Substitutions in a minibinder against a Prevotellaceae DUF4199 protein

The target was a DUF4199 domain-containing protein from Prevotellaceae.

Target sequence: MINVQTLIQLKAFARIDGLWLALLWTSSFACLMYPPLSILGNLLLLMTPVLMTWRVIKFRNYALDGSISYRRAFAYGCYMTFYASLIFAMVQCLYFQFLDNGHFVQLLNQSVEELKAIDTRNTDYWSNLQQSIEMMRSVSPIELAFMFMMQNLFIGTLTSTIVAIFGKKKK

Starting binder: HPPPSDGFAFFAFFFLFSPPFQSFVYEADIIADYIIKEKGLPESEKPEIKKKAFKKLVKESLKSFLSKISFFLD

Backbone model:
């Protein structure tokens, strides 16, 4: 079990790094919602493990005198992910409430329609996927932001397993 | 048409096939099948029943999450 002193260190530094990660995710999401910049949005999203690794290494070198176990590096990535996901969920809730006007679901449908036009052999599969997308119109903005938060928690946790490999260093 | 969805399509698949979204869709499908069998309703009503079940599942999951966060803040 992580002792109280270690937990205080992880949370204090993870809050700041969570904010950096949330800014990265916010910028990526803004680009994705504007189709001419969608490729930039994906590139920013793929920078997630790079930013996380950088911040874990900085935490290791600055707060822990140059060494960190795999377990502590993973925990740091998870705490950073948790704070980032909460901050980003608040940003997304405001977006879906005031700015989106169904734009996100429309973009999802357009993406599937383009694939459906290309792959005519599986028309039933794509139509079922579009029905699933239409179910998202039934949820409120905060519920949609919550679904994104769950996804980001899942992805950030998985990314942390890899980030910890690069961030660990024994004395 | 411009290829505006190439970048977004990559993200769309990432989101649509994510465990949270797929889990809610799967559970809603099971609930809709159960309701149709229980009440003897026609299969044509399944999409609407599934949509309602999906909404309820997401809402209840959000409520559960918020109660746990409230516990931490107390």
């Amino acid at each position: 079990m992580i002792n109280v002193q270690t937990l205080i260190q992880l949370k204090a530094f993870a809050r700041i790094d969570g904010l950096w990660l949330a800014l990265l995710w916010t910028s990526s999401f803004a680009c994705l919602m504007y189709p001419p910049l969608s490729i930039l949005g994906n590139l920013l999203l793929l920078m997630t493990p790079v930013l996380m690794t950088w911040r874990v290494i900085k935490f290791r070198n600055y707060a822990l005198d140059g060494s960190i176990s795999y377990r502590r590096a993973f925990a740091y990535g998870c705490y950073m992910t948790f704070y980032a996901s909460l901050i980003f969920a608040m940003v997304q809730c405001l977006y879906f409430q005031f700015l989106d006007n169904g734009h996100f679901v429309q973009l999802l449908n357009q993406s599937v329609e383009e694939l459906k036009a290309i792959d005519t052999r599986n028309t039933d599969y794509w139509s079922n996927l579009q029905q699933s997308i239409e179910m998202m119109r039934s949820v409120s903005p905060i519920e949609l932001a919550f679904m994104f938060m769950m996804q980001n928690l899942f992805i950030g946790t998985l990314t942390s397993t890899i980030v910890a490999i690069f961030g660990k260093k024994k004395k | 048409h411009p290829p505006p969805s190439d970048g977004f399509a990559f993200f769309a698949f990432f989101f649509l096939f994510s465990p949270p979204f797929q889990s809610f869709v799967y559970e809603a499908d099971i609930i809709a099948d159960y309701i149709i069998k229980e009440k003897g309703l026609p299969e044509s009503e399944k999409p609407e029943i599934k949509k309602k079940a999906f909404k309820k599942l997401v809402k209840e999951s959000l409520k559960s999450f918020l109660s746990k966060i409230s516990f931490f803040l107390d």

All structures and effects on binding were computed, not measured.

With F11->K and L62->Q, the binder was predicted to bind far less avidly. In binder helix 1, F11 had rested against target L32, L45, F104 and F148, and lysine kept only the leucines. In helix 3, L62 had met target I142, E143 and F146, and glutamine kept only F146. Both put polar groups on largely hydrophobic surface, though their separate costs were unresolved.

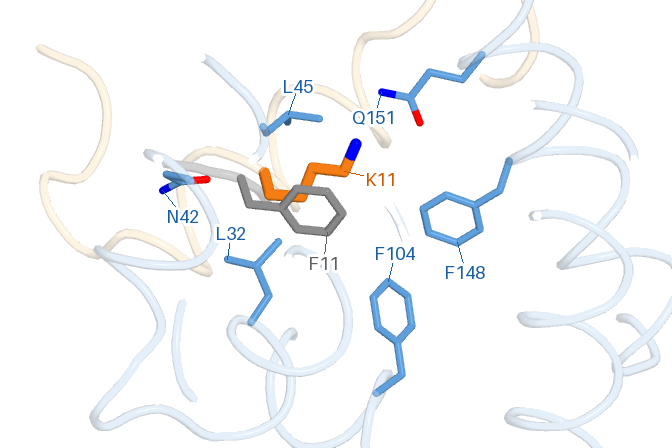
Binder F11->K near target L32, L45, F104 and F148, with the old side chain gray, the new one orange and target residues blue. In every panel, a dashed line is a polar contact in that particular model; the text counts only contacts that most of the models share.

Set against the baseline, the A12->Y and F13->M variant was inferior in modelled binding. In helix 1, A12 had only grazed target L108 and S111, whereas tyrosine reached F29, L32, M33, F104, L108 and F148. Methionine met target V112 and L129, where F13 had lacked a steady partner. The added contacts did not explain the decline, although binder F15 lost target F104, possibly through crowding.

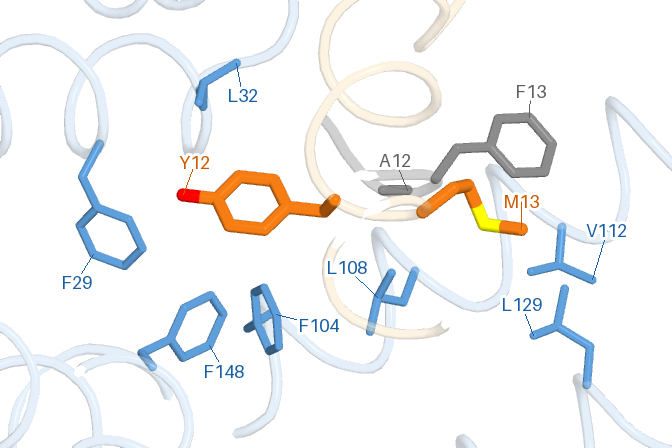
Binder A12->Y and F13->M among target F29, L32, F104, L108, V112, L129 and F148.

Owing to F24->G, the predicted complex weakened. The ring in binder helix 2 had lain against target M147 and M150, and glycine held neither. Lost packing on these methionines was a plausible cause, as was glycine's tendency to loosen a helix.

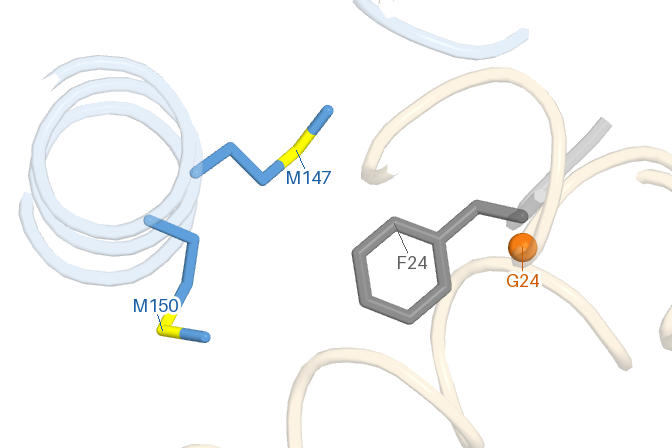
Binder F24->G beside target M147 and M150.

F17->E was expected to strengthen binding, and this variant became the baseline. At the end of binder helix 1, phenylalanine had simply leaned on target Y125. Glutamate preserved that contact and added a hydrogen bond to the tyrosine, which suggested that this spot suited a polar acceptor better than another ring.

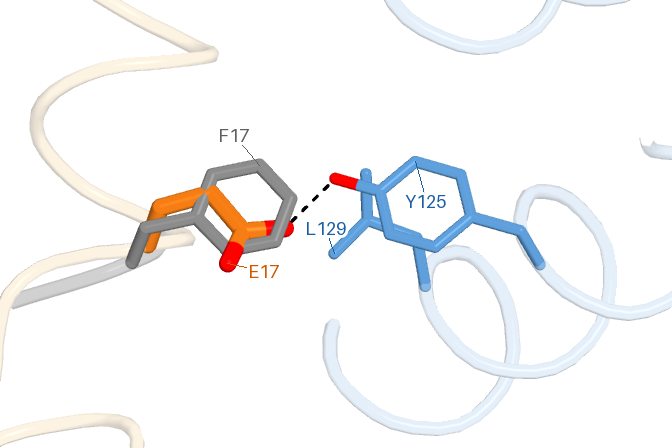
Binder F17->E beside target Y125 and L129.

For the K59->R variant, computed affinity stayed about level, and lysine was retained. Both side chains only brushed target E143 from binder helix 3, so exchanging one positive group for another formed no new salt bridge.

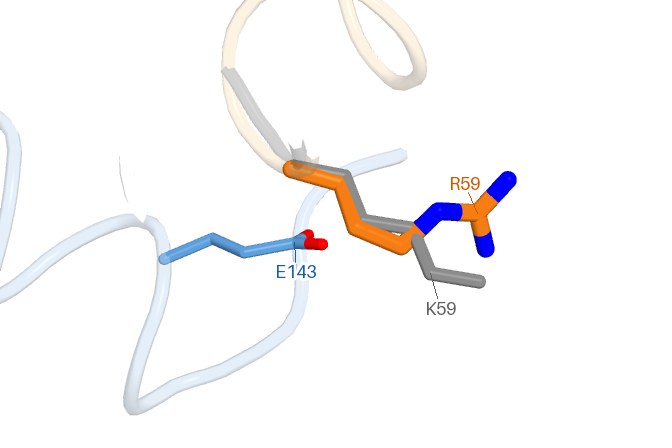
Binder K59->R near target E143.

With F14->W and V58->M, the binder was predicted to bind much as before, and neither was kept. Tryptophan in helix 1 met target I155, as phenylalanine had. Methionine in helix 3 added target V139 to valine's contacts with E143 and M147, while binder F54 lost M147. The larger side chains apparently rearranged the packing without improving it.

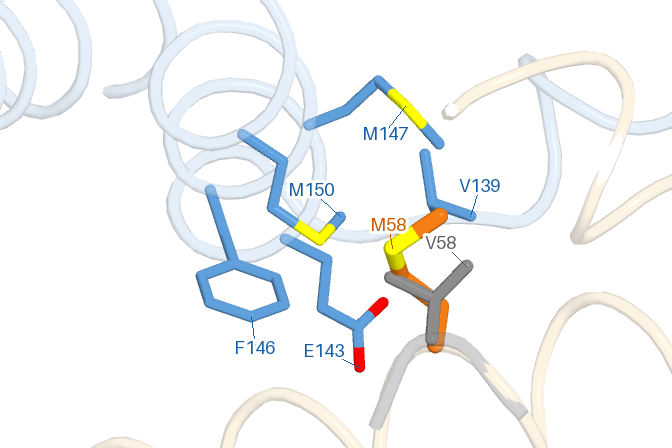
Binder V58->M among target V139, E143, F146, M147 and M150.

The L62->E variant was inferior to the baseline in modelled binding. Glutamate in helix 3 still touched target F146, but gave up leucine's packing on I142 and E143 and brought a negative charge close to E143. Repulsion probably contributed. Uncharged glutamine had shed the same packing earlier, consistent with a preference for a hydrophobic residue here.

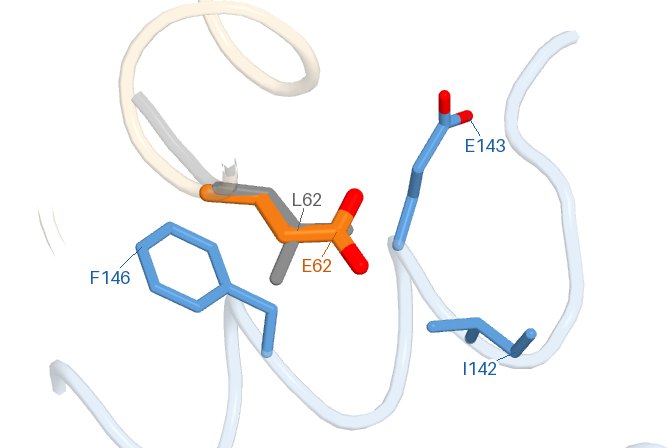
Binder L62->E beside target I142, E143 and F146.

Owing to F8->Q and A9->Q, the predicted complex strengthened, and both joined E17 in the baseline. Early in helix 1, F8 had contacted target L32, M33, F104, L107 and L108, with a backbone hydrogen bond to S38. Q8 instead hydrogen-bonded to the target's L32 backbone and lay against P35 and L107. Q9 settled against target S111 and E114, where alanine had hardly reached S111. Binder P4 also gained target L107, Q110 and S111. The binder's N-terminal end may have seated better on this partly polar surface, but neither substitution was tested alone.

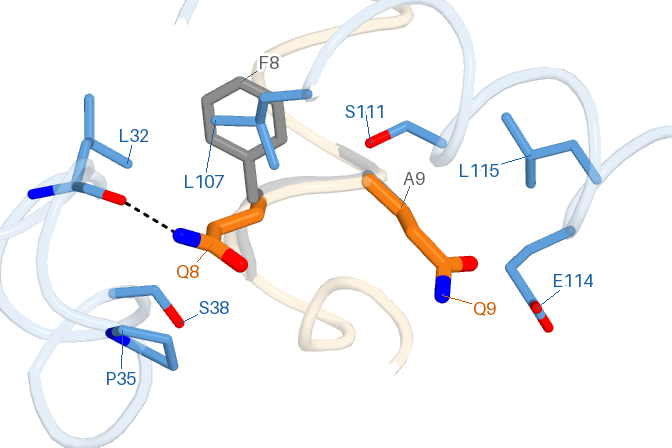
Binder F8->Q and A9->Q among target L32, P35, S38, L107, S111, E114 and L115.

L16->I was expected to leave binding essentially unchanged and was not adopted. Leucine in helix 1 had touched target L129 and I133, while isoleucine touched L108, L129, S132 and M136. Binder F15 meanwhile lost target L108, so the two similarly hydrophobic isomers seemed mainly to redistribute contacts.

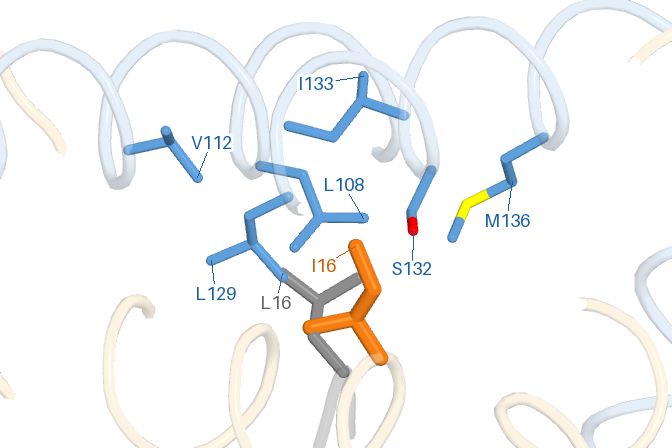
Binder L16->I among target L108, V112, L129, S132, I133 and M136.

For the F15->Q variant, computed affinity fell. The helix 1 phenylalanine had nestled among target F104, L108, M136, F148 and Q151. Glutamine kept F148 and hydrogen-bonded to Q151 but lost the rest. The new bond apparently could not make up for leaving a mostly hydrophobic pocket underfilled.

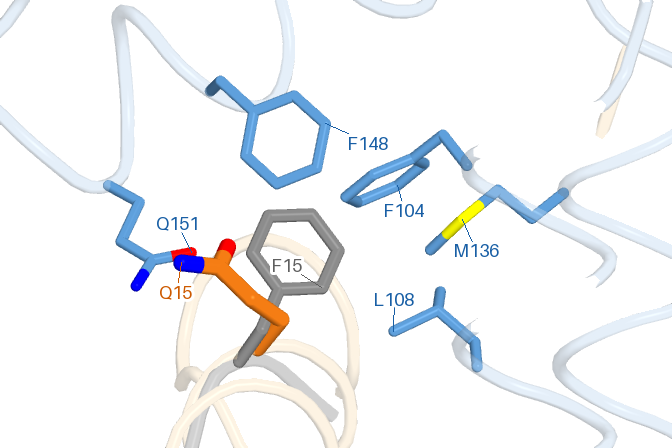
Binder F15->Q among target F104, L108, M136, F148 and Q151.

With P3->A and I69->V, the binder was predicted to bind about as avidly, and the baseline stood. Position 3, in the N-terminal loop, skimmed target E114 before and after, as position 69 in helix 3 did with target L86. Trimming such marginal side chains probably removed little of value.

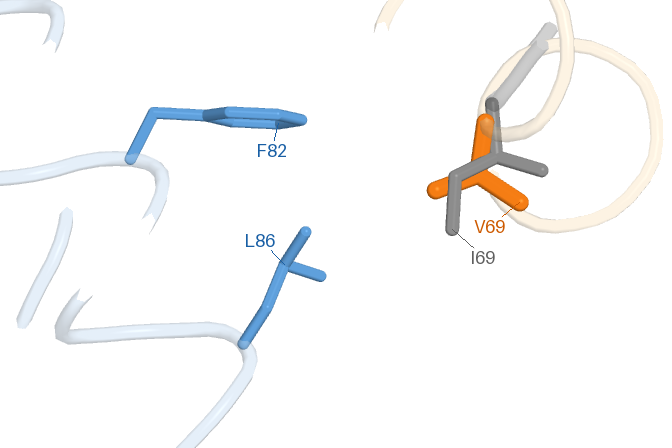
Binder I69->V near target F82 and L86.

Compared with the baseline, the F15->M and F21->M variant showed inferior modelled binding. In helix 2, M21 preserved the ring's contacts with target S132, M136 and M147, but in helix 1, M15 held only target F148. Position 15 was therefore the likelier cause, though it was not isolated. Together with the glutamine result, this suggested that the pocket needed aromatic bulk as well as hydrophobicity.

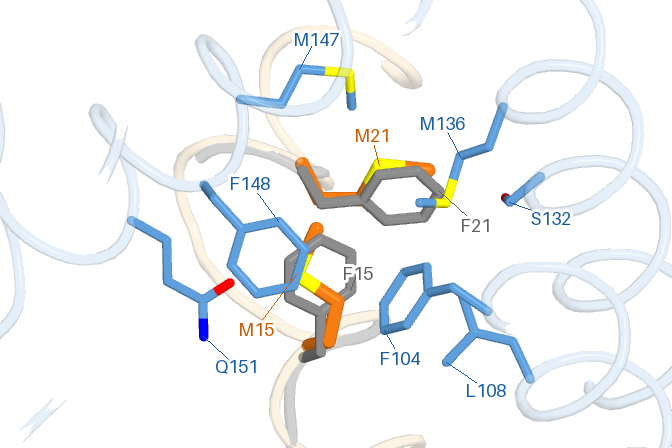
Binder F15->M and F21->M among target F104, L108, S132, M136, M147, F148 and Q151.

After F13->V and K51->Y, the predicted complex held much as before, and neither was carried forward. Valine in helix 1 maintained the contact that F13 by then made with target W126. Tyrosine in helix 3 kept lysine's contact with target M135 but lost S138. Neither site appeared demanding, unless opposite effects cancelled.

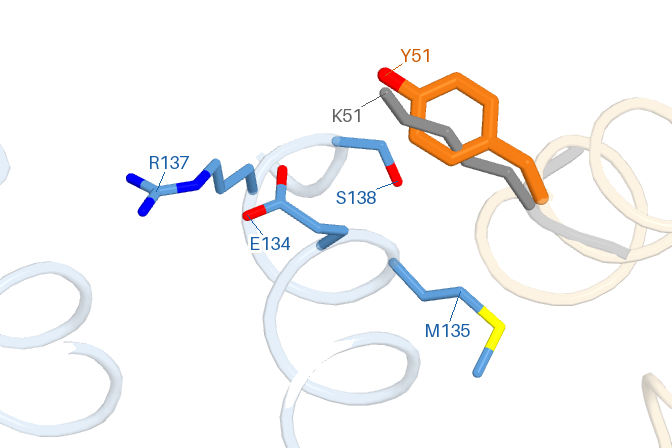
Binder K51->Y near target E134, M135, R137 and S138.

K51->Q was expected to make little difference to binding, and lysine stayed. Glutamine retained target M135 and S138 and added a hydrogen bond to the E134 backbone. That bond may merely have replaced one to water. As with tyrosine, the positive charge seemed dispensable.

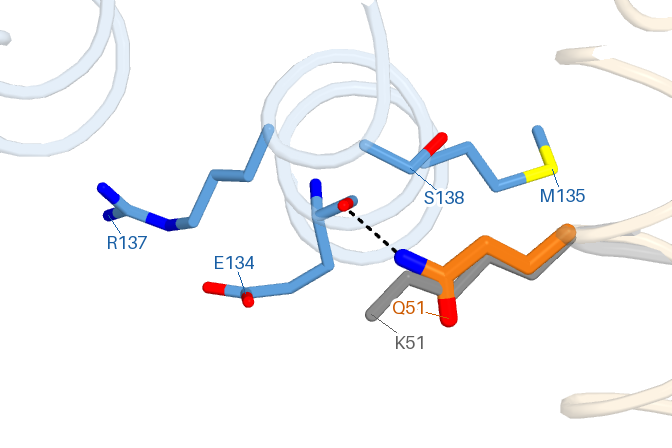
Binder K51->Q near target E134, M135, R137 and S138.

For the S61->G variant, computed affinity remained roughly level, leaving the baseline in place. Serine in helix 3 had rested on target F146, which glycine scarcely reached. The small contact probably mattered little, with binder L62 and F65 still covering that ring.

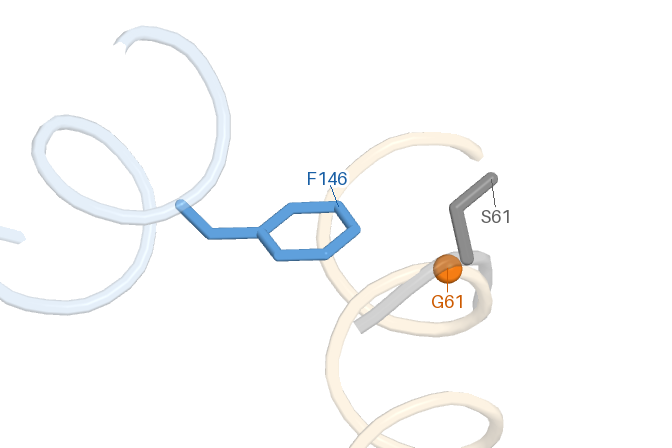
Binder S61->G beside target F146.

The best design overall carried F8->Q, A9->Q and F17->E. It was predicted to bind far better than the starting binder, and its interface was modelled with confidence.

Final binder: HPPPSDGQQFFAFFFLESPPFQSFVYEADIIADYIIKEKGLPESEKPEIKKKAFKKLVKESLKSFLSKISFFLD

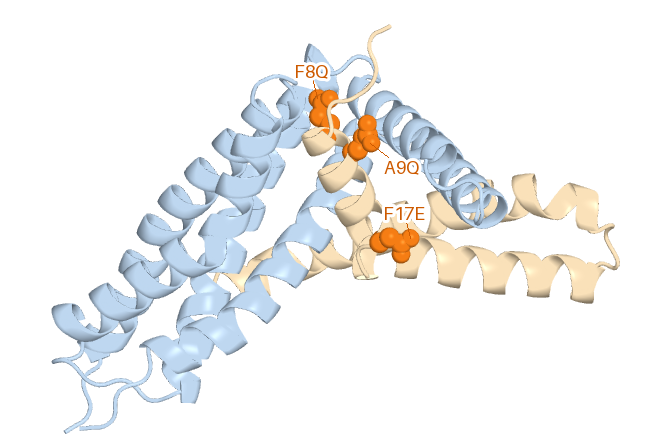
The final complex, with the target pale blue, the binder pale orange and side chains that differ from the start as orange spheres.

Overall, the predictions favored a hydrophobic core with polar residues at its margins. Binder position 15 did best as phenylalanine, filling the pocket of target F104, L108, M136 and F148, and position 62 as leucine against target I142, E143 and F146. Binder F11, beside target L32, F104 and F148, also looked worth keeping, though it was only changed in a pair. So did F24, although its contacts with target M147 and M150 did not persist in the final model. Binder F21, F54, V58 and F65 spread the packing over target M135, M136, M147 and F146.

At the margins, the predictions favored glutamate at binder position 17, hydrogen-bonded to target Y125, and the glutamine pair at 8 and 9, facing the target's L32 backbone, S111 and E114. Binder positions 3, 13, 14, 16, 51, 58, 59, 61 and 69 accepted substitutions, several only tested in pairs, with no clear gain. The changes to avoid were polar or slimmer side chains in the core, a negative charge beside target E143, glycine at binder position 24, and the combination of Y12 with M13. Extra contacts or hydrogen bonds alone were no assurance of better predicted binding.